# Mutating a nanobody against ribonuclease P protein component 1

The target is archaeal ribonuclease P protein component 1, possibly a single domain of it: MNVNKRKIKWLKRSALKHEIIGKRIEVIDSSCPHYVGIKGIVIDETKNTLKIRCEDGHDRIVPKRSCKFRMWINDEVFVEFNGIEINYRPHERITKSRWV

The starting binder is a 126-residue nanobody: QVQLQESGGGLVQAGGSLRLSCAASGNISSLKNVGWYRQAPGKERELVASISGSGSTYYADSVKGRFTISRDNAKNTVYLQMNSLKPEDTAVYYCAAIAGGGSLVIVAPDDFYDYWGQGTQVTVSS

Modelled complex:
């Protein structure tokens, strides 16, 4: 039985409904080129923004609406999504985001 | 019970184009996340492109700008338009799918996918 595969599949289905803080993330596209390439660990979230702690020690704030993100589920699996899909307050995001 | 069938492969000269199709049949209500993988002789299978149920896409760096993945939900079919083909694109191309994942584009090892087609050969001559 492939328990790890089934567990990863379940986490993947609900990733956007769970806490994003603590996840590794990268901005892979944006209408503002300055944001592209910012990556690190999400340390804070508002309705409109993510705060990312980067490896260089700097914390950077990026807008959700104008960015496309790559977020790692584990070392082997990542998902990509447009930030508009998570443009809610964290509490509201968990109850309102669609992942179907 | 779920079957994926690739078609559209063949022999083409470098710089040419091909369009691959992946049609689903059986008891799957819709294709959700579909990936195109390819395997060249002596190499491991690699993800080429992926599309979510909502139409969001991912492309491997080696094919960006040349390949386009798309879907037709009414026909339960996903396409891979391959332009500006190079000899290094020569491979057996497989489509793979899972029932979940919705709006997320998924990039994962091949053992993550539940359903696989039999493959279609693409050969690009110089």
């Amino acid at each position: 039985m492939n328990v790890n595969k089934r567990k990863i599949k379940w986490l993947k289905r609900s990733a956007l409904k769970h806490e994003i803080i603590g996840k590794r993330i990268e901005v892979i596209d944006s209408s503002c080129p300055h944001y592209v390439g910012i990556k690190g660990i999400v340390i804070d979230e508002t309705k409109n923004t993510l705060k990312i702690r980067c490896e260089d020690g700097h914390d950077r704030i990026v807008p959700k609406r104008s960015c496309k993100f790559r977020m790692w589920i584990n070392d082997e699996v990542f998902v990509e999504f447009n930030g508009i899909e998570i443009n809610y307050r964290p509490h509201e995001r968990i109850t309102k985001s669609r992942w179907v | 019970q779920v079957q994926l069938q690739e078609s559209g492969g063949g022999l083409v000269q470098a710089g040419g184009s091909l369009r691959l199709s992946c049609a689903a049949s059986g008891n799957i209500s819709s294709l959700k996340n579909v990936g195109w993988y390819r395997q060249a002789p002596g190499k491991e299978r690699e993800l080429v492109a992926s599309i979510s149920g909502s139409g969001s896409t991912y492309y491997a760096d080696s094919v960006k700008g040349r390949f386009t993945i798309s879907r037709d939900n009414a026909k339960n079919t996903v396409y891979l338009q391959m332009n500006s083909l190079k000899p290094e694109d020569t491979a057996v191309y497989y489509c793979a799918a899972i029932a979940g994942g919705g709006s997320l584009v998924i990039v994962a090892p091949d053992d993550f996918y539940d359903y696989w087609g039999q493959g279609t050969q693409v050969t690009v001559s110089s």

The site combines a target strand, around F78 and E80, with a neighboring helix carrying I8, K12 and L16. The nanobody's CDR3 pairs with that strand through the backbones of V105 and V107, while CDR2 rests alongside. Numbering is sequential along each chain, rather than by an antibody scheme.

Every structure and binding effect here comes from computation, not experiment. Each step mutates the reference, meaning the best design so far, and is compared with it.

## Step 1: S103→Y/I106→L

This CDR3 pair is predicted to weaken binding. In the reference, S103 hydrogen-bonds to target E85 and I106 grazes target F78. Tyrosine may crowd a small polar position, but the variant cannot be placed reliably and either mutation could be responsible.

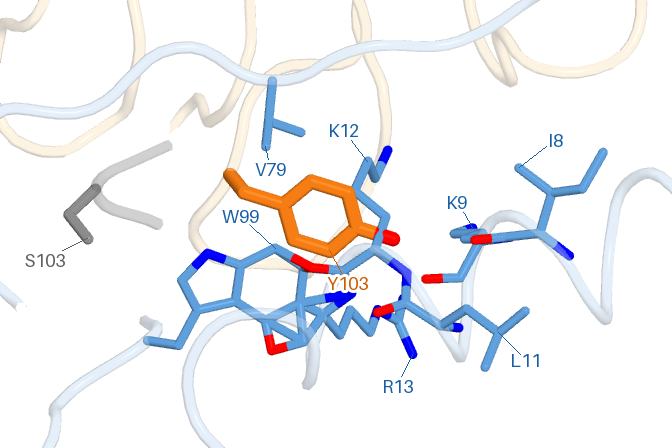
S103→Y, overlaid on the reference pose near target K12 and V79, with the old side chain gray, the new one orange and target residues blue. Dashes in these pictures mark polar contacts in a single prediction; a bond that most other predictions lack is treated as absent in the text.

## Step 2: I106→V

Predicted affinity decreases, and the binding mode becomes uncertain. Valine removes just one methylene from a residue that hardly reaches target F78, so the contacts do not explain the loss.

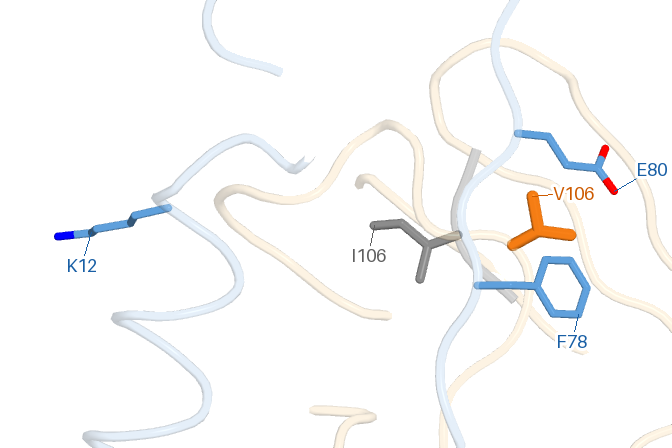
I106→V beside target K12, F78 and E80.

## Step 3: G100→V/P109→T

The calculation disfavors this pair and settles on no clear pose. G100 lightly touches target R13, and P109 lies against target E76. Replacing a flexible glycine or a rigid proline could reshape CDR3.

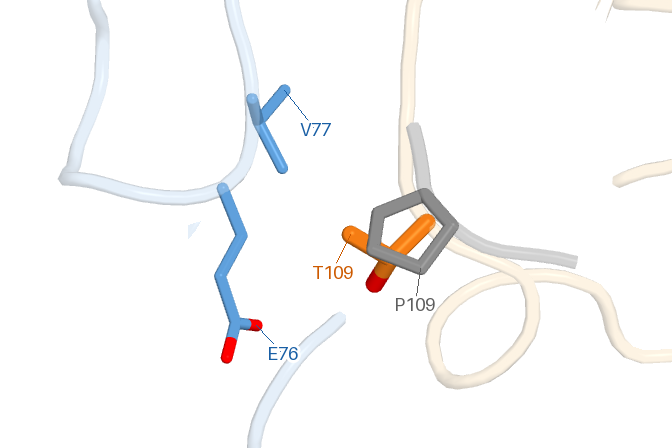
P109→T beside target E76 and V77.

## Step 4: P109→I/F112→L

The result is a poorer predicted binder, with uncertain geometry. It gives up both the proline against target E76 and the aromatic ring against target I8 and K12. Hydrophobic replacements apparently do not suffice, though their effects cannot be separated.

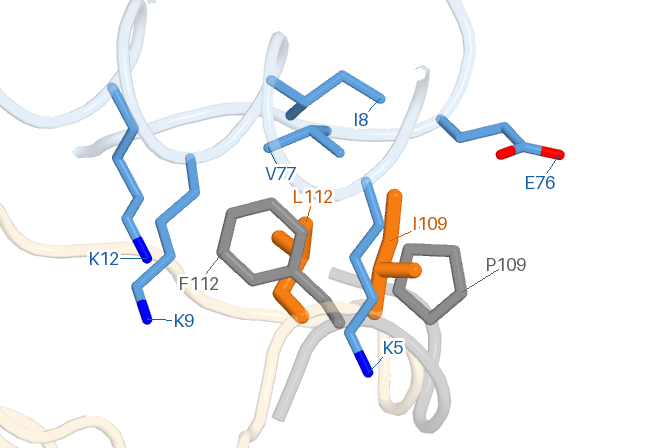
P109→I/F112→L overlaid on the reference pose near target I8, K12 and E76.

## Step 5: Y58→D

This CDR2 mutation is predicted to destabilize the complex. Y58 lies against target F78 and E80. No dependable pose emerges, but aspartate would remove the ring and bring negative charge near that glutamate.

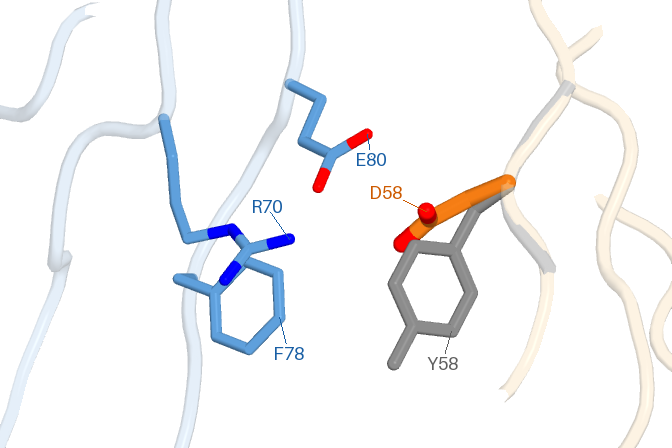
Y58→D overlaid on the reference pose near target R70, F78 and E80.

## Step 6: I106→W

Predicted affinity falls, and the placement is unreliable. With both smaller and larger side chains disfavored, isoleucine may help shape the strand-pairing segment despite its faint contact with target F78.

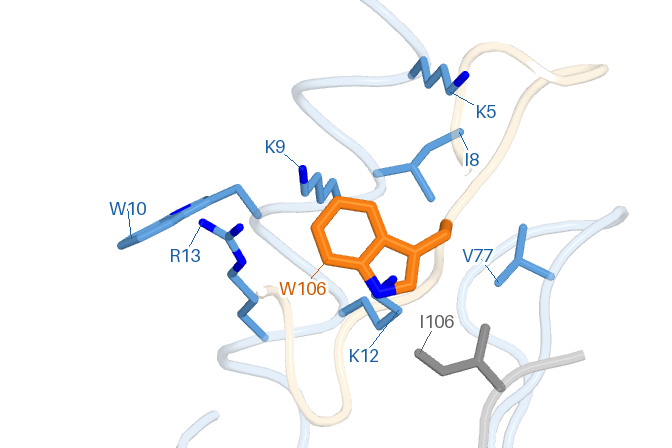
I106→W overlaid on the reference pose near target I8, K12 and V77.

## Step 7: L104→M/V107→R

Together these are predicted to weaken binding. L104 sits against target L16, V79 and F81, while V107 pairs with and packs against target F78. Arginine seems ill suited to such nonpolar surroundings, but without a trustworthy pose or separate variants, the cause stays open.

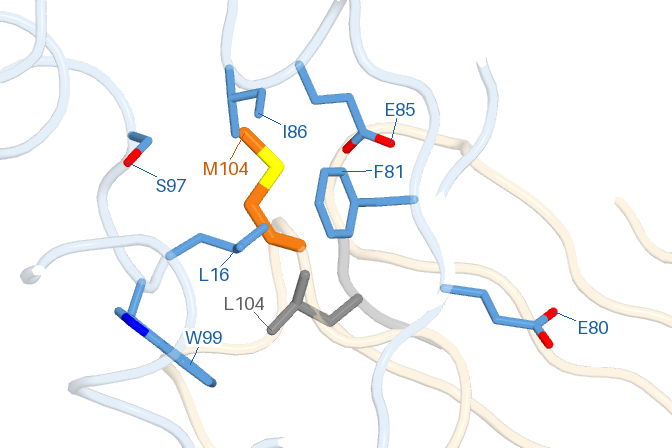
L104→M near target L16, F81 and I86.

## Step 8: Y58→R/L104→I

This combination is disfavored by the calculation, with no clear binding mode. Arginine could complement target E80 but loses the ring against target F78. Isoleucine branches closer to the backbone than leucine, which may alter the fit against target V79 and F81.

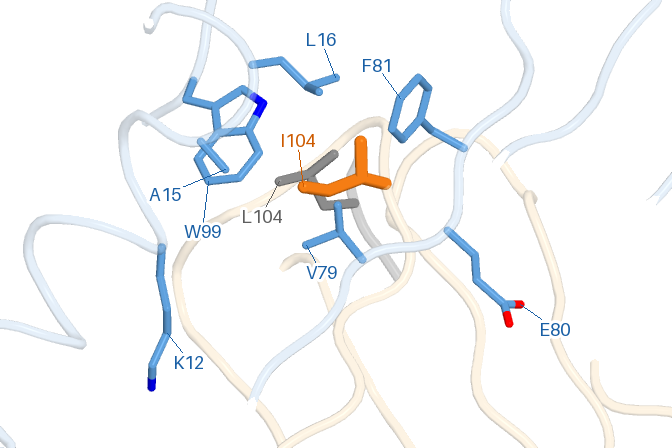
L104→I near target L16, V79 and F81.

## Step 9: L104→E

Glutamate makes a poorer predicted binder. Its placement is uncertain, but burying a charge against hydrophobic target L16, V79 and F81 would plausibly cost more than it returns.

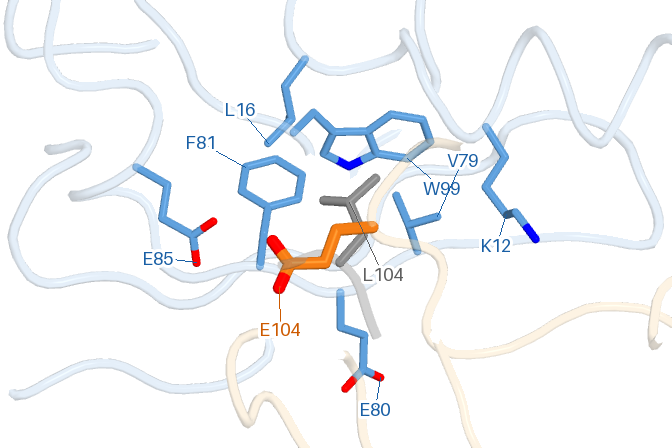
L104→E overlaid on the reference pose near target L16, V79 and F81.

## Step 10: Y113→E

Predicted affinity decreases. This CDR3 tyrosine only brushes target K5. Glutamate might be expected to attract that lysine, yet no reliable pose results, and the contacts offer no explanation.

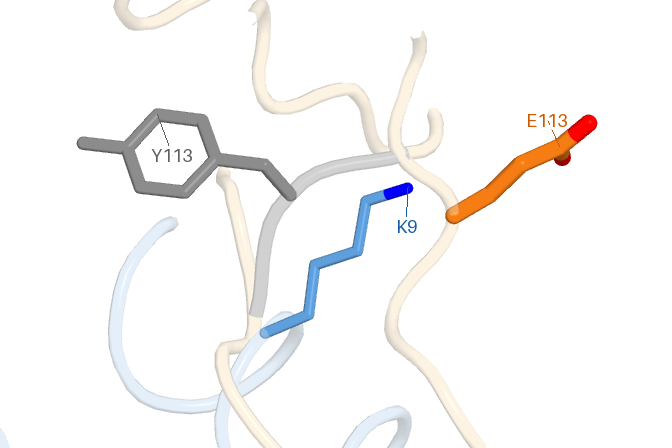
Y113→E overlaid on the reference pose near target K9.

## Step 11: D111→Y

This CDR3 mutation is predicted to strengthen binding greatly. D111 makes a backbone hydrogen bond to target K5; tyrosine instead packs against target I8 and E76 and hydrogen-bonds to E76. Neighboring F112 also gains contact with target V77.

A ring with a polar tip seems well matched to this mixed surface, and removing aspartate may relieve repulsion from target E76. This variant becomes the reference.

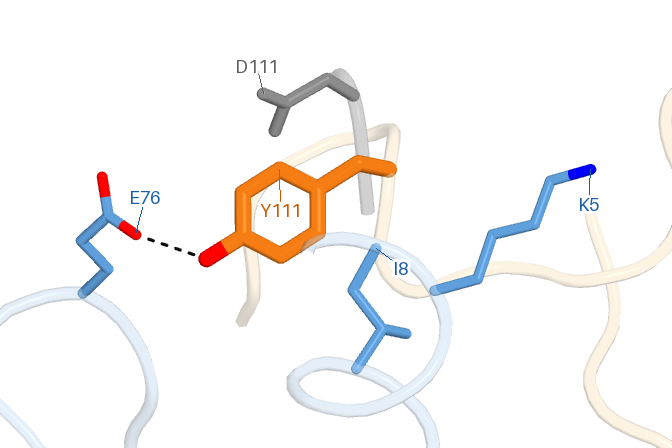
D111→Y among target K5, I8 and E76.

## Step 12: F112→G

Predicted affinity drops sharply, leaving no credible pose. In the new reference, F112 nestles against target L11, K12 and V77 and makes a backbone hydrogen bond to K12. Glycine removes the entire side chain, suggesting that the ring anchors CDR3 between helix and strand.

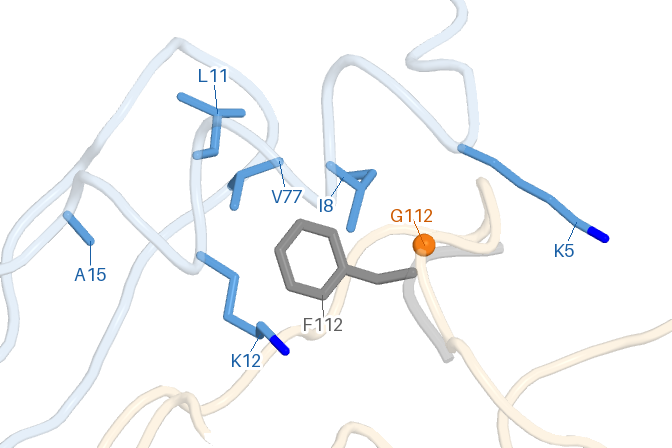
F112→G near target L11, K12 and V77.

## Step 13: S54→E/V107→I

The pair is predicted to destabilize the complex. S54 in CDR2 has no steady contact, whereas glutamate forms a salt bridge with target R98 but approaches the like-charged target E85. I107 keeps the backbone bond and packing with target F78 and adds target E80. Repulsion may outweigh these gains, though neither mutation is tested alone.

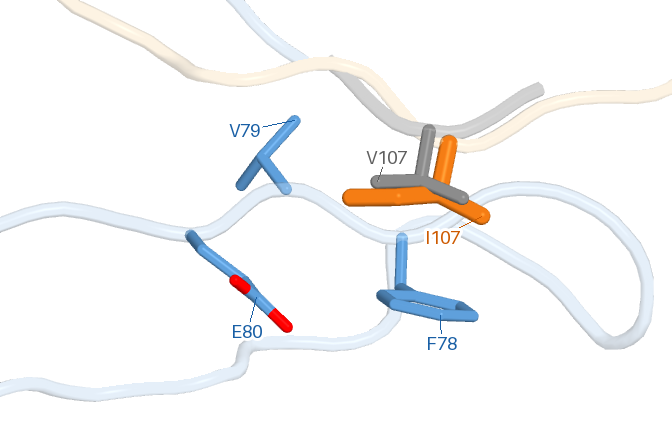
V107→I beside target F78, V79 and E80.

## Step 14: P109→R

Arginine gives a much poorer predicted binder, with no settled pose. Although proline's partner, target E76, is acidic, positive charge does not compensate. Every variant lacking P109 has been disfavored, consistent with its ring holding the loop in shape.

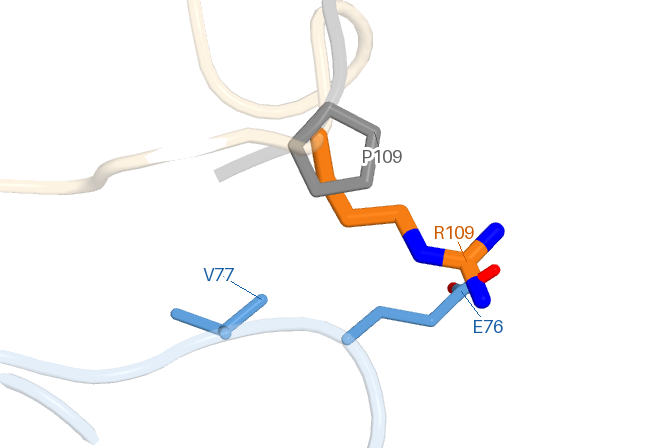
P109→R overlaid on the reference pose near target E76 and V77.

## Step 15: L104→F/V107→I

Predicted affinity increases. L104 now contacts target V79, F81 and W99; phenylalanine keeps V79 and F81 and trades W99 for target H18 and I86. I107 retains its backbone bond and extends its packing from target F78 to V79 and E80.

The larger nonpolar side chains probably fill the surface better, but their individual shares are unknown. Both enter the reference.

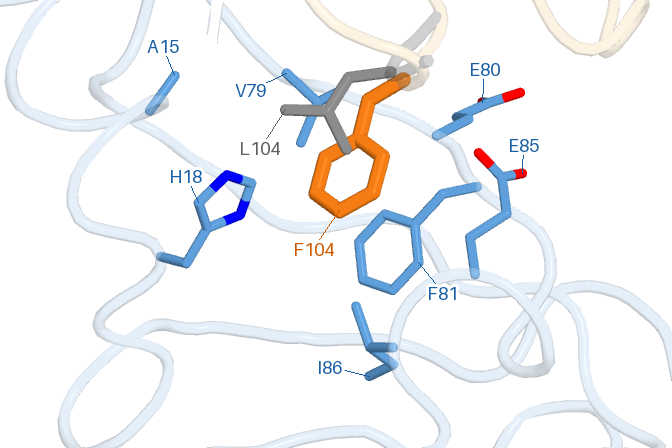
L104→F among target H18, V79, F81 and I86.

## Step 16: Y58→R/I98→R

The calculation strongly disfavors this pair, and the binding mode is unresolved. Y58 packs against target F78 and E80, and CDR3's I98 now lies against target W99. Both become flexible, charged residues, and either lost contact could matter.

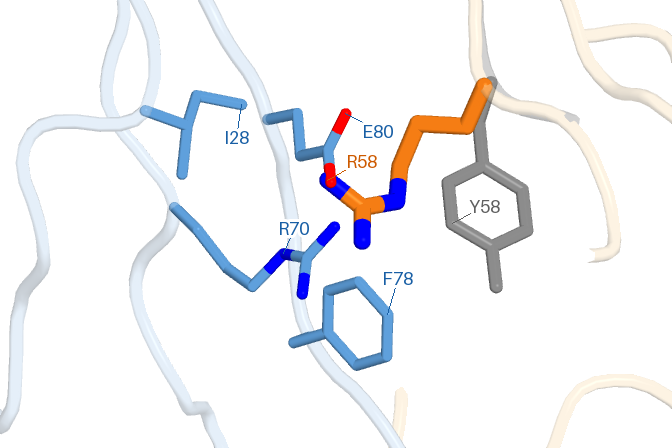
Y58→R overlaid on the reference pose near target R70, F78 and E80.

## Step 17: Y58→W

Tryptophan is predicted to stabilize the complex. It touches target F78 and E80 more lightly than tyrosine does, so the contacts do not account for the gain. Taken with the aspartate and arginine variants, the result suggests an aromatic preference. W58 joins the reference.

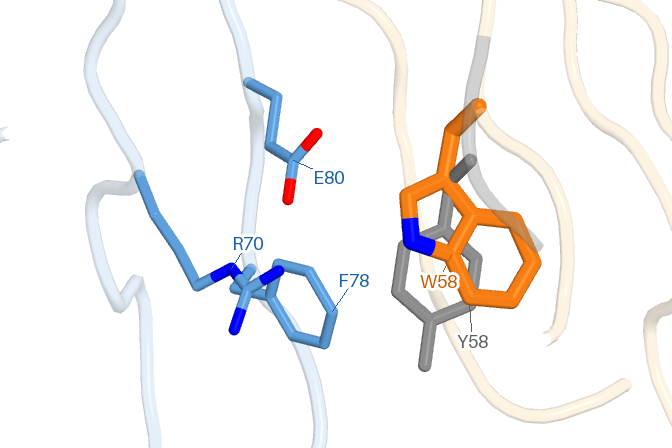
Y58→W beside target R70, F78 and E80.

## Step 18: G101→F

This CDR3 mutation is predicted to weaken binding. Glycine skims target L16, whereas phenylalanine packs against target A15, and the binder's F104 gains target W99. Added contact does not explain a loss; the loop may need glycine's backbone freedom.

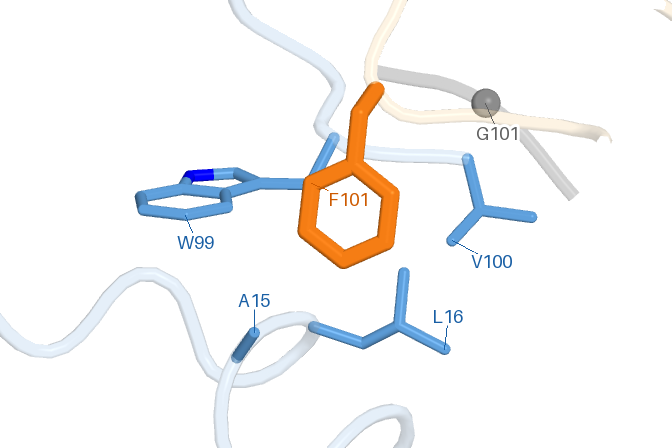
G101→F near target A15, L16 and W99.

## Step 19: S103→G

Predicted affinity decreases steeply, and the variant cannot be positioned with confidence. S103 hydrogen-bonds to target H18 in the current reference. Glycine removes the hydroxyl and loosens the backbone, either of which could unsettle this part of CDR3.

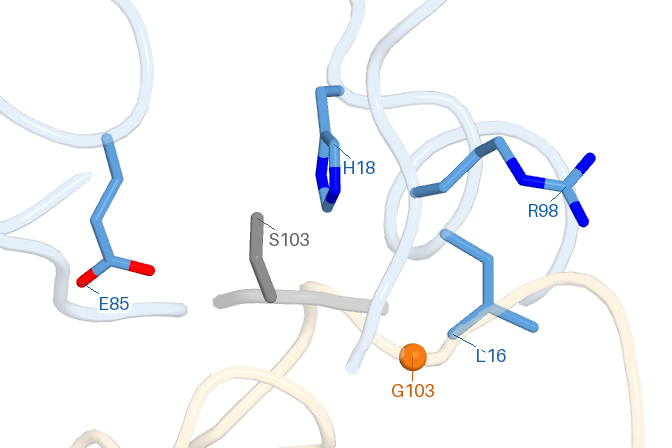
S103→G overlaid on the reference pose near target H18 and E85.

## The final design

The best design comes from step 17 and carries Y58→W/L104→F/V107→I/D111→Y. It is a far better predicted binder than the start, although its modelled interface is only moderately certain.

Its sequence is: QVQLQESGGGLVQAGGSLRLSCAASGNISSLKNVGWYRQAPGKERELVASISGSGSTWYADSVKGRFTISRDNAKNTVYLQMNSLKPEDTAVYYCAAIAGGGSFVIIAPDYFYDYWGQGTQVTVSS

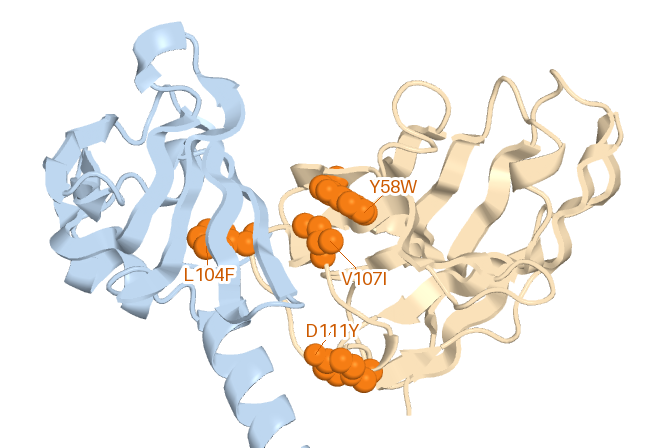
The whole final complex, with the target pale blue, the binder pale orange and side chains that differ from the start as orange spheres.

## What this target wants from a binder

The predictions favor a CDR3 that pairs with the target strand, through the backbones of V105 with target E80 and I107 with target F78. Nonpolar side chains build on that pairing: F104 against target H18, V79, F81 and I86, and I107 along the strand, these two being favored as a pair.

Toward the helix, the calculations prefer aromatic rings. Y111 packs against target I8 and hydrogen-bonds to target E76, while F112 fits against target L11, K12 and V77. The binder's D114 adds a salt bridge to target K12, though its contribution is untested.

The predictions also favor keeping small, polar S103, rigid P109, flexible G101 and I106, with tryptophan at CDR2 position 58. They argue against charge at binder positions 58, 104 and 109, against stripping the side chains from 103 or 112, and against assuming that an extra contact or a nearby opposite charge will help.